# Mutating a minibinder against a Paracoccaceae ATP-binding protein

The target was an ATP-binding protein from a Paracoccaceae bacterium.

Target sequence: MRWTIKIPRDTFLSNELNIKINNPDEGLVKLEHVVQDFADSHGWPVALNFKIKLILEEIILNALNYGHPGKETNVSLKLIDNGQDISMEIIDDGRPFDPLKEAPVPNTEALLEDRPIGGLGVHLVKTMVSEISYERTNDKNIMRISVDKSE

Starting binder sequence: MKKFLPISFEEFEAFFQELDRKQQLLLIQYFMDRYKDFELIEKIKGRYGDLFEEAQELRKRRKQ

Predicted complex (target, then binder):
Amino acid sequence: MRWTIKIPRDTFLSNELNIKINNPDEGLVKLEHVVQDFADSHGWPVALNFKIKLILEEIILNALNYGHPGKETNVSLKLIDNGQDISMEIIDDGRPFDPLKEAPVPNTEALLEDRPIGGLGVHLVKTMVSEISYERTNDKNIMRISVDKSE
Amino acid sequence: MKKFLPISFEEFEAFFQELDRKQQLLLIQYFMDRYKDFELIEKIKGRYGDLFEEAQELRKRRKQ
Repeated sequence: MRWTIKIPRDTFLSNELNIKINNPDEGLVKLEHVVQDFADSHGWPVALNFKIKLILEEIILNALNYGHPGKETNVSLKLIDNGQDISMEIIDDGRPFDPLKEAPVPNTEALLEDRPIGGLGVHLVKTMVSEISYERTNDKNIMRISVDKSE
Repeated sequence: MKKFLPISFEEFEAFFQELDRKQQLLLIQYFMDRYKDFELIEKIKGRYGDLFEEAQELRKRRKQ
């Protein structure tokens, strides 16, 4: 399904946020700044802002940290405030990995004491969103997430 | 040095109070697994002590 974006009230306001990230440290700071500015311009309640940031942190950091061991993974975000909900599309160029399934992890090299508990972050995200899906195409991982603004 | 999105306790609490109990327990466990957020964890423990203890017990069961 393809989105069509319209700016219904003011040609100076954008309801679409696009950002590209390839570095967890600098990218996370940039992401927070851009998302906060977008949230402010769209009047998001604090709880919604936190929810969106938490979802983005979990999905984007996972892609950045585990997409290409030993080299940079490129991640892009498209976020659209549709009025009633928020749509997010997160695309990375890392190795194939579907976080929505307990996908086999052939290279689980983290120490057991350092290993995150069984995908808890993704499980938490699933409880917070109205829609979430994964697709692998054109050598990219594509996550699509929808969040109701009234939740 | 890894950084996470900056989170204040006030932001956490605003979201936390909109969650049901199951989600609250999951969120607490999620932040327990982020070993760099000691200050946030201590505030959660201080404000939501009973929930924190339950989340801690659930976390221990998951790690066994």

All structures and outcomes here were predicted by computation, and none was measured.

## 1. F4R, L27F, R59Y

With F4R, L27F and R59Y, predicted binding weakened. Binder F4 had rested against target E57, which the arginine only grazed despite its opposite charge. Position 59 lost target I117. The larger F27 settled against target F50, L54 and L124, apparently without making up for the losses.

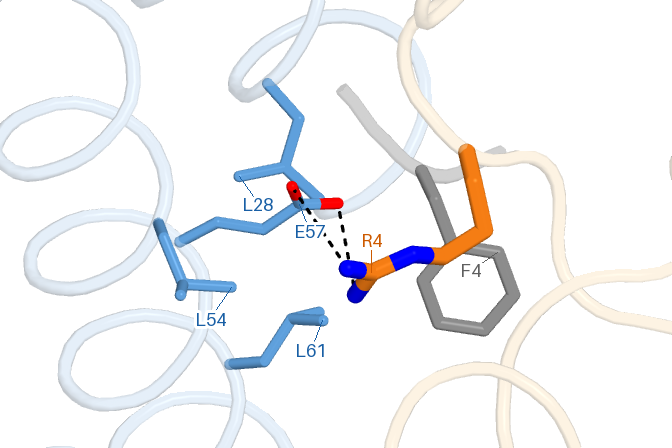
F4R near target L28, L54, E57 and L61, with the old side chain gray, the new one orange and target residues blue. Here and below, any dashes link polar atoms that lie close in one sampled model; a bond that most other predictions lack is treated as absent in the text.

## 2. A14S, L26I, Y30F

Judged against the parent sequence, A14S, L26I and Y30F lowered predicted affinity. Binder S14 added contact with target A47, and I26 with target L124. F30 still lay against target L54, G121 and L124 but lacked the hydroxyl that had hydrogen-bonded to E58, a plausible cause of the decline.

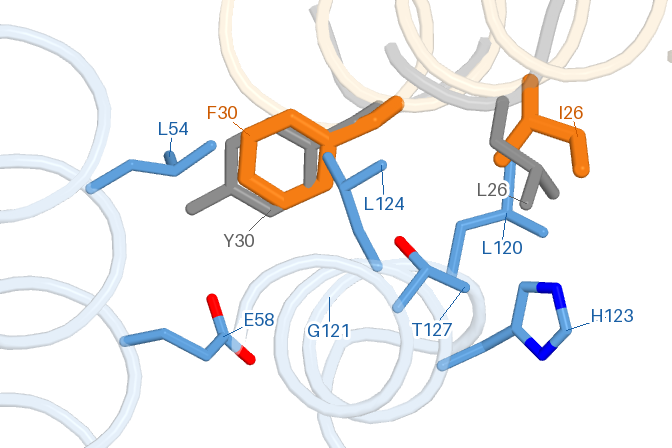
Y30F and L26I near target L54, E58, H123 and L124.

## 3. F15L

The F15L variant outperformed the parent sequence in the prediction and replaced it. In the binder's first helix, F15 had touched target A47, F50, K51 and M128, whereas leucine kept only F50 and K51. Binder L5 also gained target F50 and L54. The smaller hydrophobic side chain may have let the surfaces fit together more comfortably.

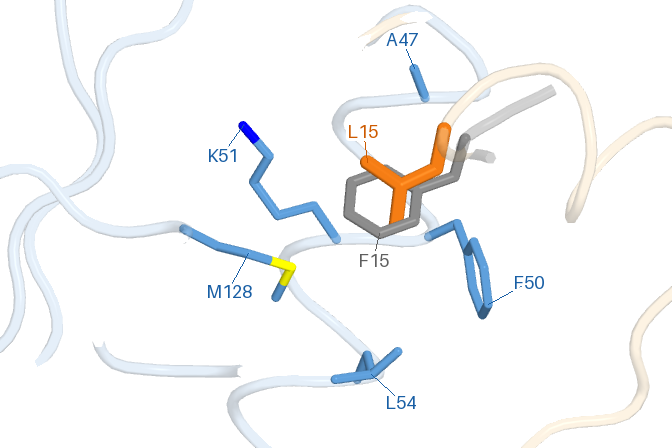
F15L beside target A47, F50, K51 and M128.

## 4. F12M, Q23I, Y30G

With F12M, Q23I and Y30G, the modelled association deteriorated sharply. Binder position 12 stayed marginal. I23 touched target L124 and T127 but could not reproduce glutamine's hydrogen bonding to T127. G30 gave up both the ring's packing and the bond to target E58, and the binder shifted. Losing these anchors together probably hurt, and glycine also tends to destabilize helices.

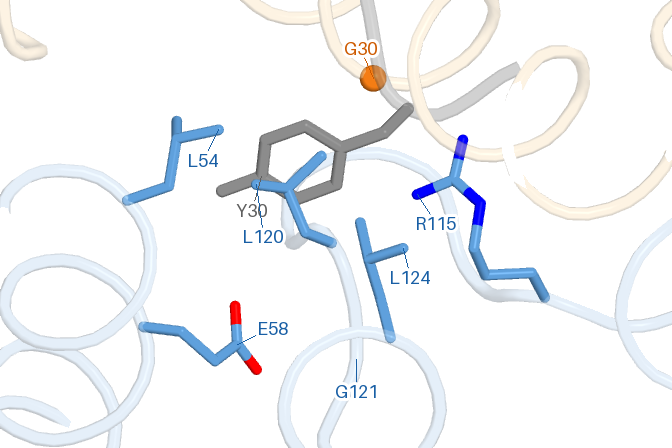
Y30G near target L54, E58, G121 and L124.

## 5. M1Q, F4L, I7P

Relative to the parent sequence, M1Q, F4L and I7P improved predicted binding, and all three were carried forward. In the binder's N-terminal loop, Q1 let go of target L61. L4 kept target L28 and E57 while exchanging L31, E32 and K53 for V29. P7 stayed on target F50 and may have stiffened the loop. Binder K2 and E11 gained target D25 and F50, respectively. No mutation could be credited alone.

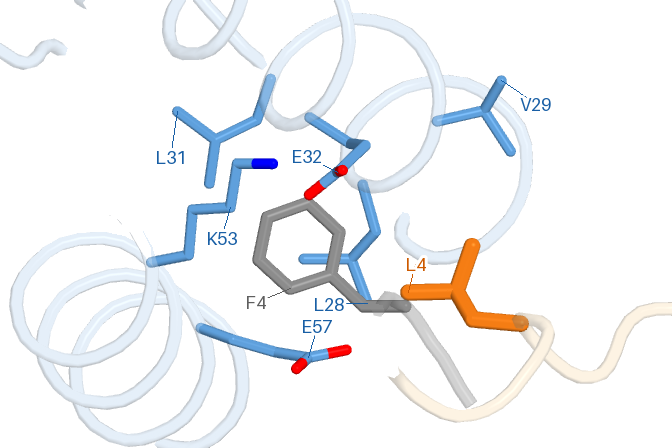
F4L among target L28, V29, E32, K53 and E57.

## 6. K63L

The K63L variant was predicted to perform like the parent sequence, which was retained. Neither side chain, near the binder's C-terminus, touched the target consistently, so removing the charge probably had little to affect.

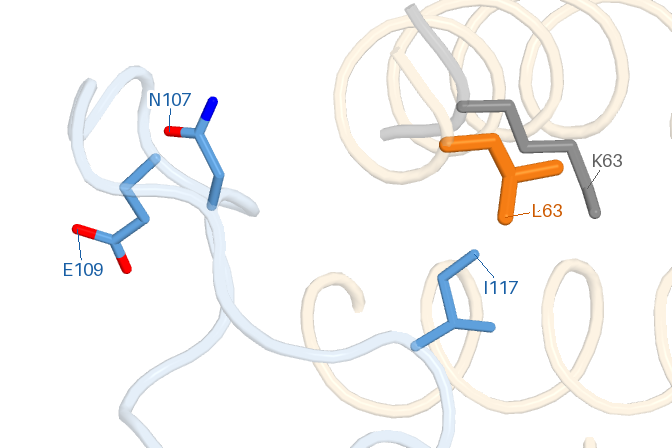
K63L with target N107, E109 and I117.

## 7. L26Y, L27I, R62S

With L26Y, L27I and R62S, binding appeared weaker in the model. Binder L26 had leaned on target H123, while the bulkier tyrosine met L120 and T127 instead. I27 touched target L124, position 62 remained peripheral, and binder E11 lost target F50. The new contacts may have been poor substitutes for the old.

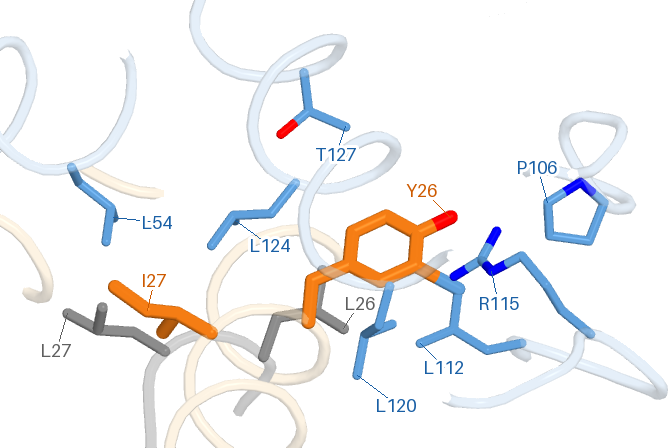
L26Y and L27I near target L54, L120, L124 and T127.

## 8. K2L, L15H, Y30A

Compared with the parent sequence, K2L, L15H and Y30A greatly reduced predicted affinity. Binder L2 added target L28, and H15 reached target M128, though it placed a polar ring beside F50. A30 made no lasting contact. Losing tyrosine's packing and its hydrogen bond to target E58 was a likely contributor.

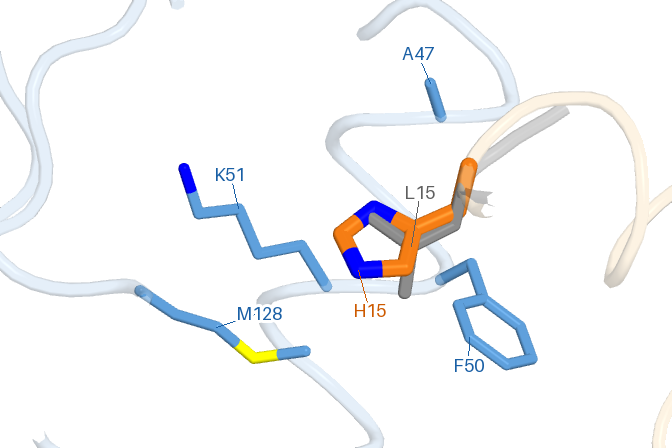
L15H beside target A47, F50, K51 and M128.

## 9. L15A, Y30W, F31D

The variant with L15A, Y30W and F31D fell far below the parent sequence in predicted binding. Binder A15 traded target K51 for A47. W30 still hydrogen-bonded to target E58 but lost G121, and the binder moved. D31 abandoned target F50. Stripping hydrophobic cover from F50 and adding a charge nearby may have outweighed the preserved bond.

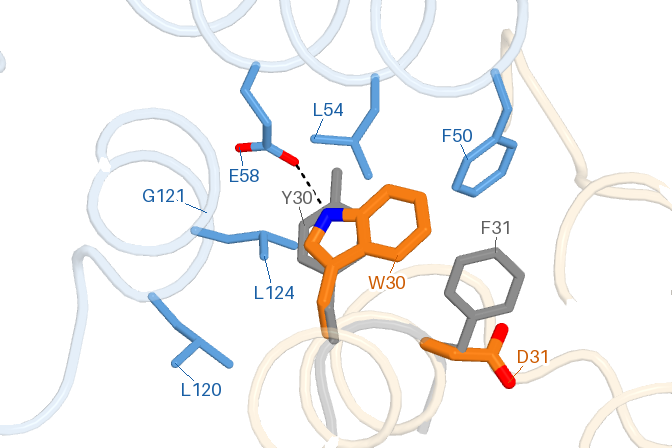
Y30W and F31D near target F50, L54, E58 and L124.

## 10. L4E, E10Q, L15S

With L4E, E10Q and L15S, the predicted association became much weaker. Binder L4 had nestled against target L28, V29 and E57; glutamate lost that packing and brought a negative charge close to E57, probably causing repulsion. The small, polar S15 touched target A47 and F50 but lost K51. Binder position 10 had hardly been involved.

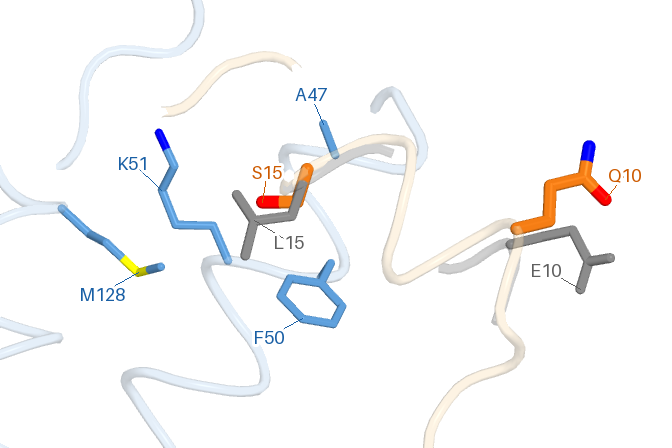
L15S and E10Q, with target A47, F50, K51 and M128.

## 11. K3L

Judged against the parent sequence, K3L left predicted binding about the same and was not kept. Binder K3 had no stable partner. Leucine reached target E57, but neighboring binder K2 lost target D25, so the changes may have cancelled.

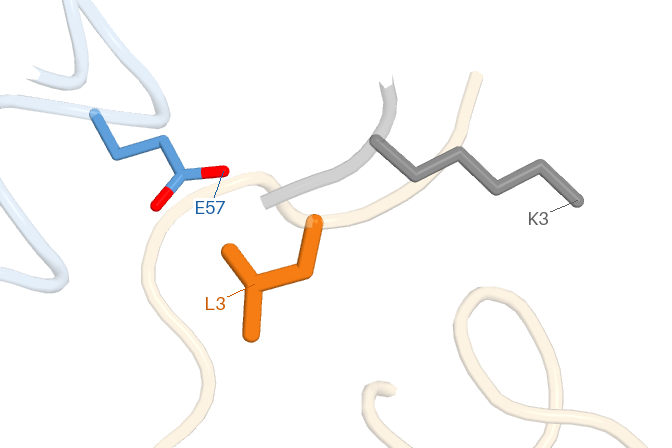
K3L near target E57, with the old binder overlaid on the new pose.

## 12. K2Q, L15Y, Q64F

The variant carrying K2Q, L15Y and Q64F underperformed the parent sequence in the prediction. Binder Q2 moved from target D25 to P24, and F64 only brushed target R115. Y15 spread onto target A47 and M128, much like the original phenylalanine. The binder shifted and its Q23 lost packing against target T127, perhaps because the ring needed more room.

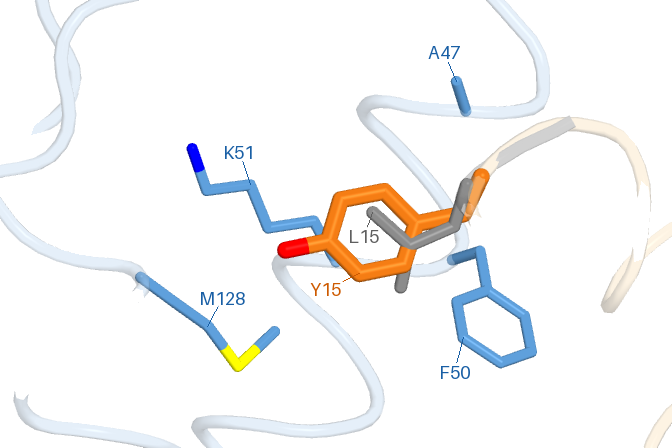
L15Y beside target A47, F50, K51 and M128.

## 13. Q29F

With Q29F, computed binding declined. In the binder's second helix, glutamine had just skimmed target L120, and phenylalanine packed against it. Binder R34 also gained a salt bridge to target E58, and binder R62 a hydrogen bond to the backbone of target P116. These gains did not explain the result.

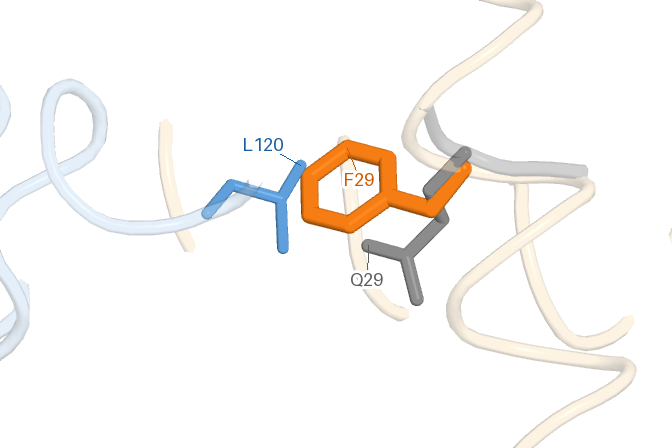
Q29F beside target L120.

## 14. L5I

Against the parent sequence, L5I made no real difference to predicted affinity and was set aside. Binder L5 no longer had a steady contact, and isoleucine only grazed target L28, V29, E32 and E57. Binder R34 gained a salt bridge to target E58 while binder L4 lost target L28, possibly an even trade.

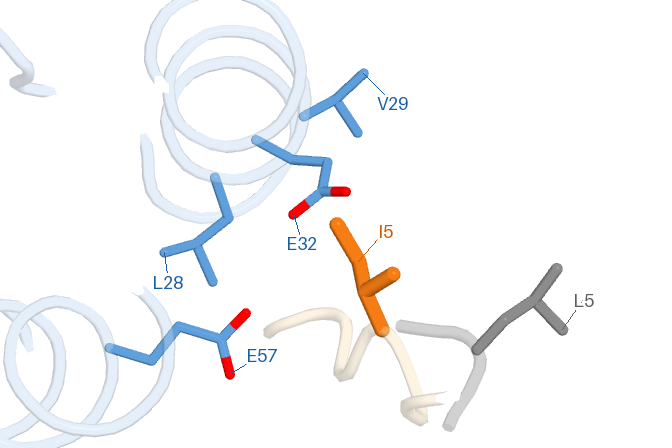
L5I near target L28, V29, E32 and E57.

## 15. E10F, L15M, F31W

The E10F, L15M and F31W variant trailed the parent sequence in modelled binding. Binder F10 found no partner, and W31 stayed on target F50. M15 reached target A47 and M128 as well as F50 and K51, while binder K2 lost target D25. Broader contact at position 15 again came without improvement, though the cause was not isolated.

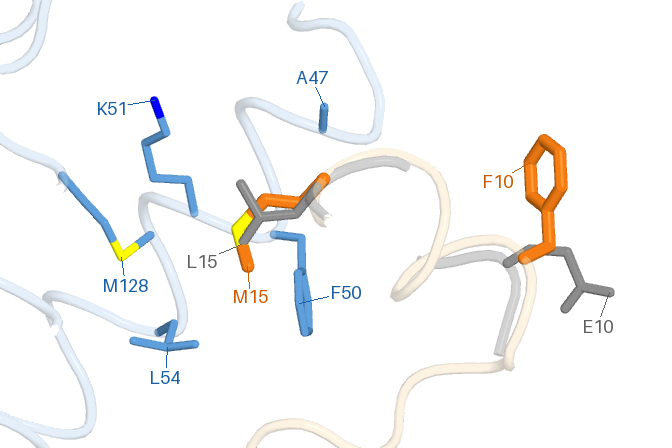
L15M and E10F, with target A47, F50, K51 and M128.

## 16. L19M

With L19M, predicted binding held level, and the parent sequence stayed. From the loop after the binder's first helix, methionine reached target M128, which leucine had not steadily touched. Binder Y35 also hydrogen-bonded to target E57. Neither addition brought an evident benefit.

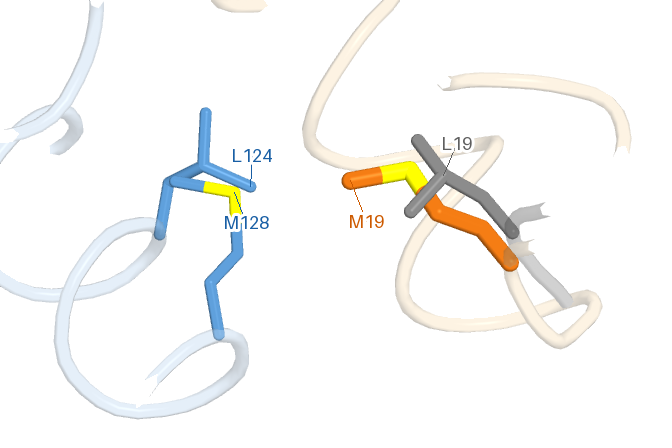
L19M near target L124 and M128.

## 17. E11Y, D33F, R62V

Relative to the parent sequence, E11Y, D33F and R62V cut predicted affinity substantially. Binder Y11 touched target V46 and F50, as glutamate had. F33 gained target I117, and V62 lost arginine's faint contacts. The binder shifted, and its P7 came off target F50. The added rings may have disturbed the fit.

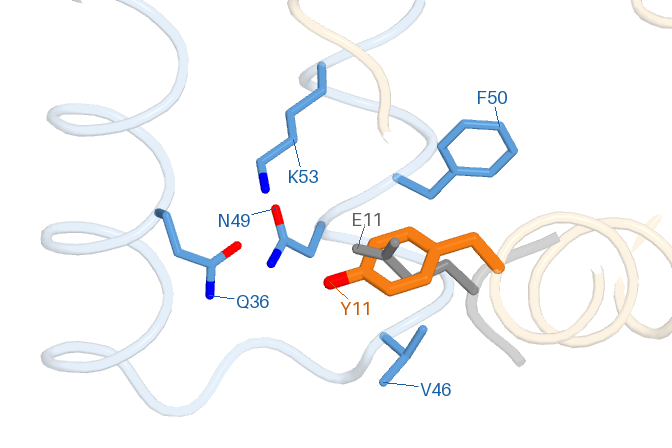
E11Y near target V46, N49, F50 and K53.

## 18. L4Y, L25P, K63L

The variant with L4Y, L25P and K63L roughly matched the parent sequence in the prediction and was not adopted. Binder Y4 kept target L28 but lost V29 and E57, while L63 gained target I117, perhaps compensating. Binder position 25 stayed out of contact, and proline showed no net cost in this combination despite its tendency to disrupt helices.

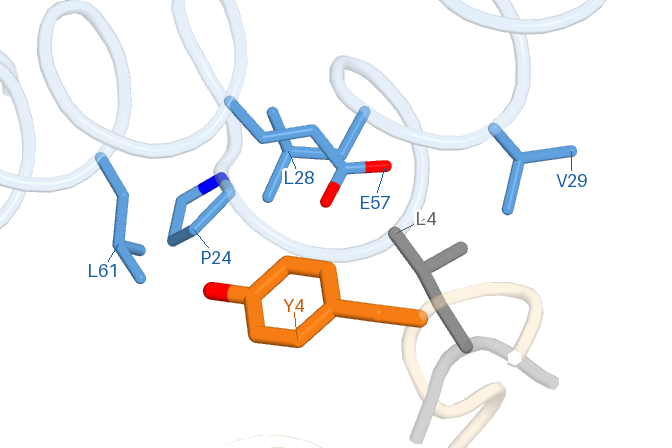
L4Y near target L28, V29 and E57.

## What the predictions favored

The best design was variant 5, which combined F15L with M1Q, F4L and I7P. It was predicted to bind far better than the starting design, with a confidently modelled interface.

Final binder sequence: QKKLLPPSFEEFEALFQELDRKQQLLLIQYFMDRYKDFELIEKIKGRYGDLFEEAQELRKRRKQ

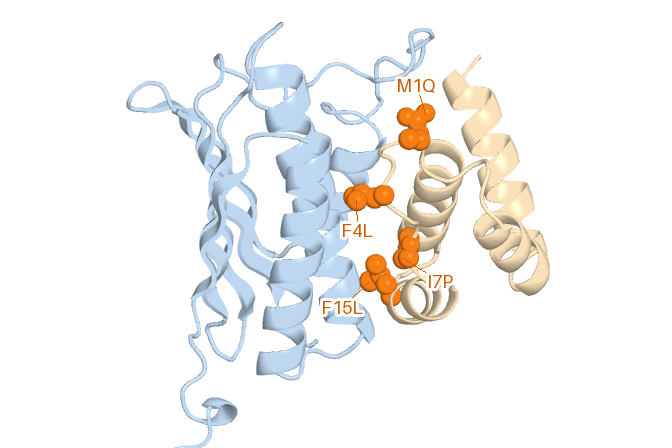
The final complex, with the target pale blue, the binder pale orange and side chains differing from the start as orange spheres.

The predictions favored hydrophobic cover for target F50, supplied by binder P7, L15 and F31 alongside E11. Leucine did best at position 15, although only its advantage over phenylalanine was tested alone. Binder position 4 suited an uncharged, hydrophobic side chain against target L28, with leucine also reaching V29.

In the binder's second helix, the models favored tyrosine at position 30, packing on target L54, G121 and L124 while hydrogen-bonding to E58. Every variant replacing it did worse, though each carried other mutations. The best design also kept binder L26 on target H123, binder Q23 hydrogen-bonded to target T127, and binder R34 in a salt bridge with target E57.

The predictions argued against charge at binder position 4, small or polar residues at 15, aspartate at 31 and removing the ring at 30. Hydrophobic residues added at the margins, at binder positions 3, 29 and 63, brought no predicted gain even when they made new contacts.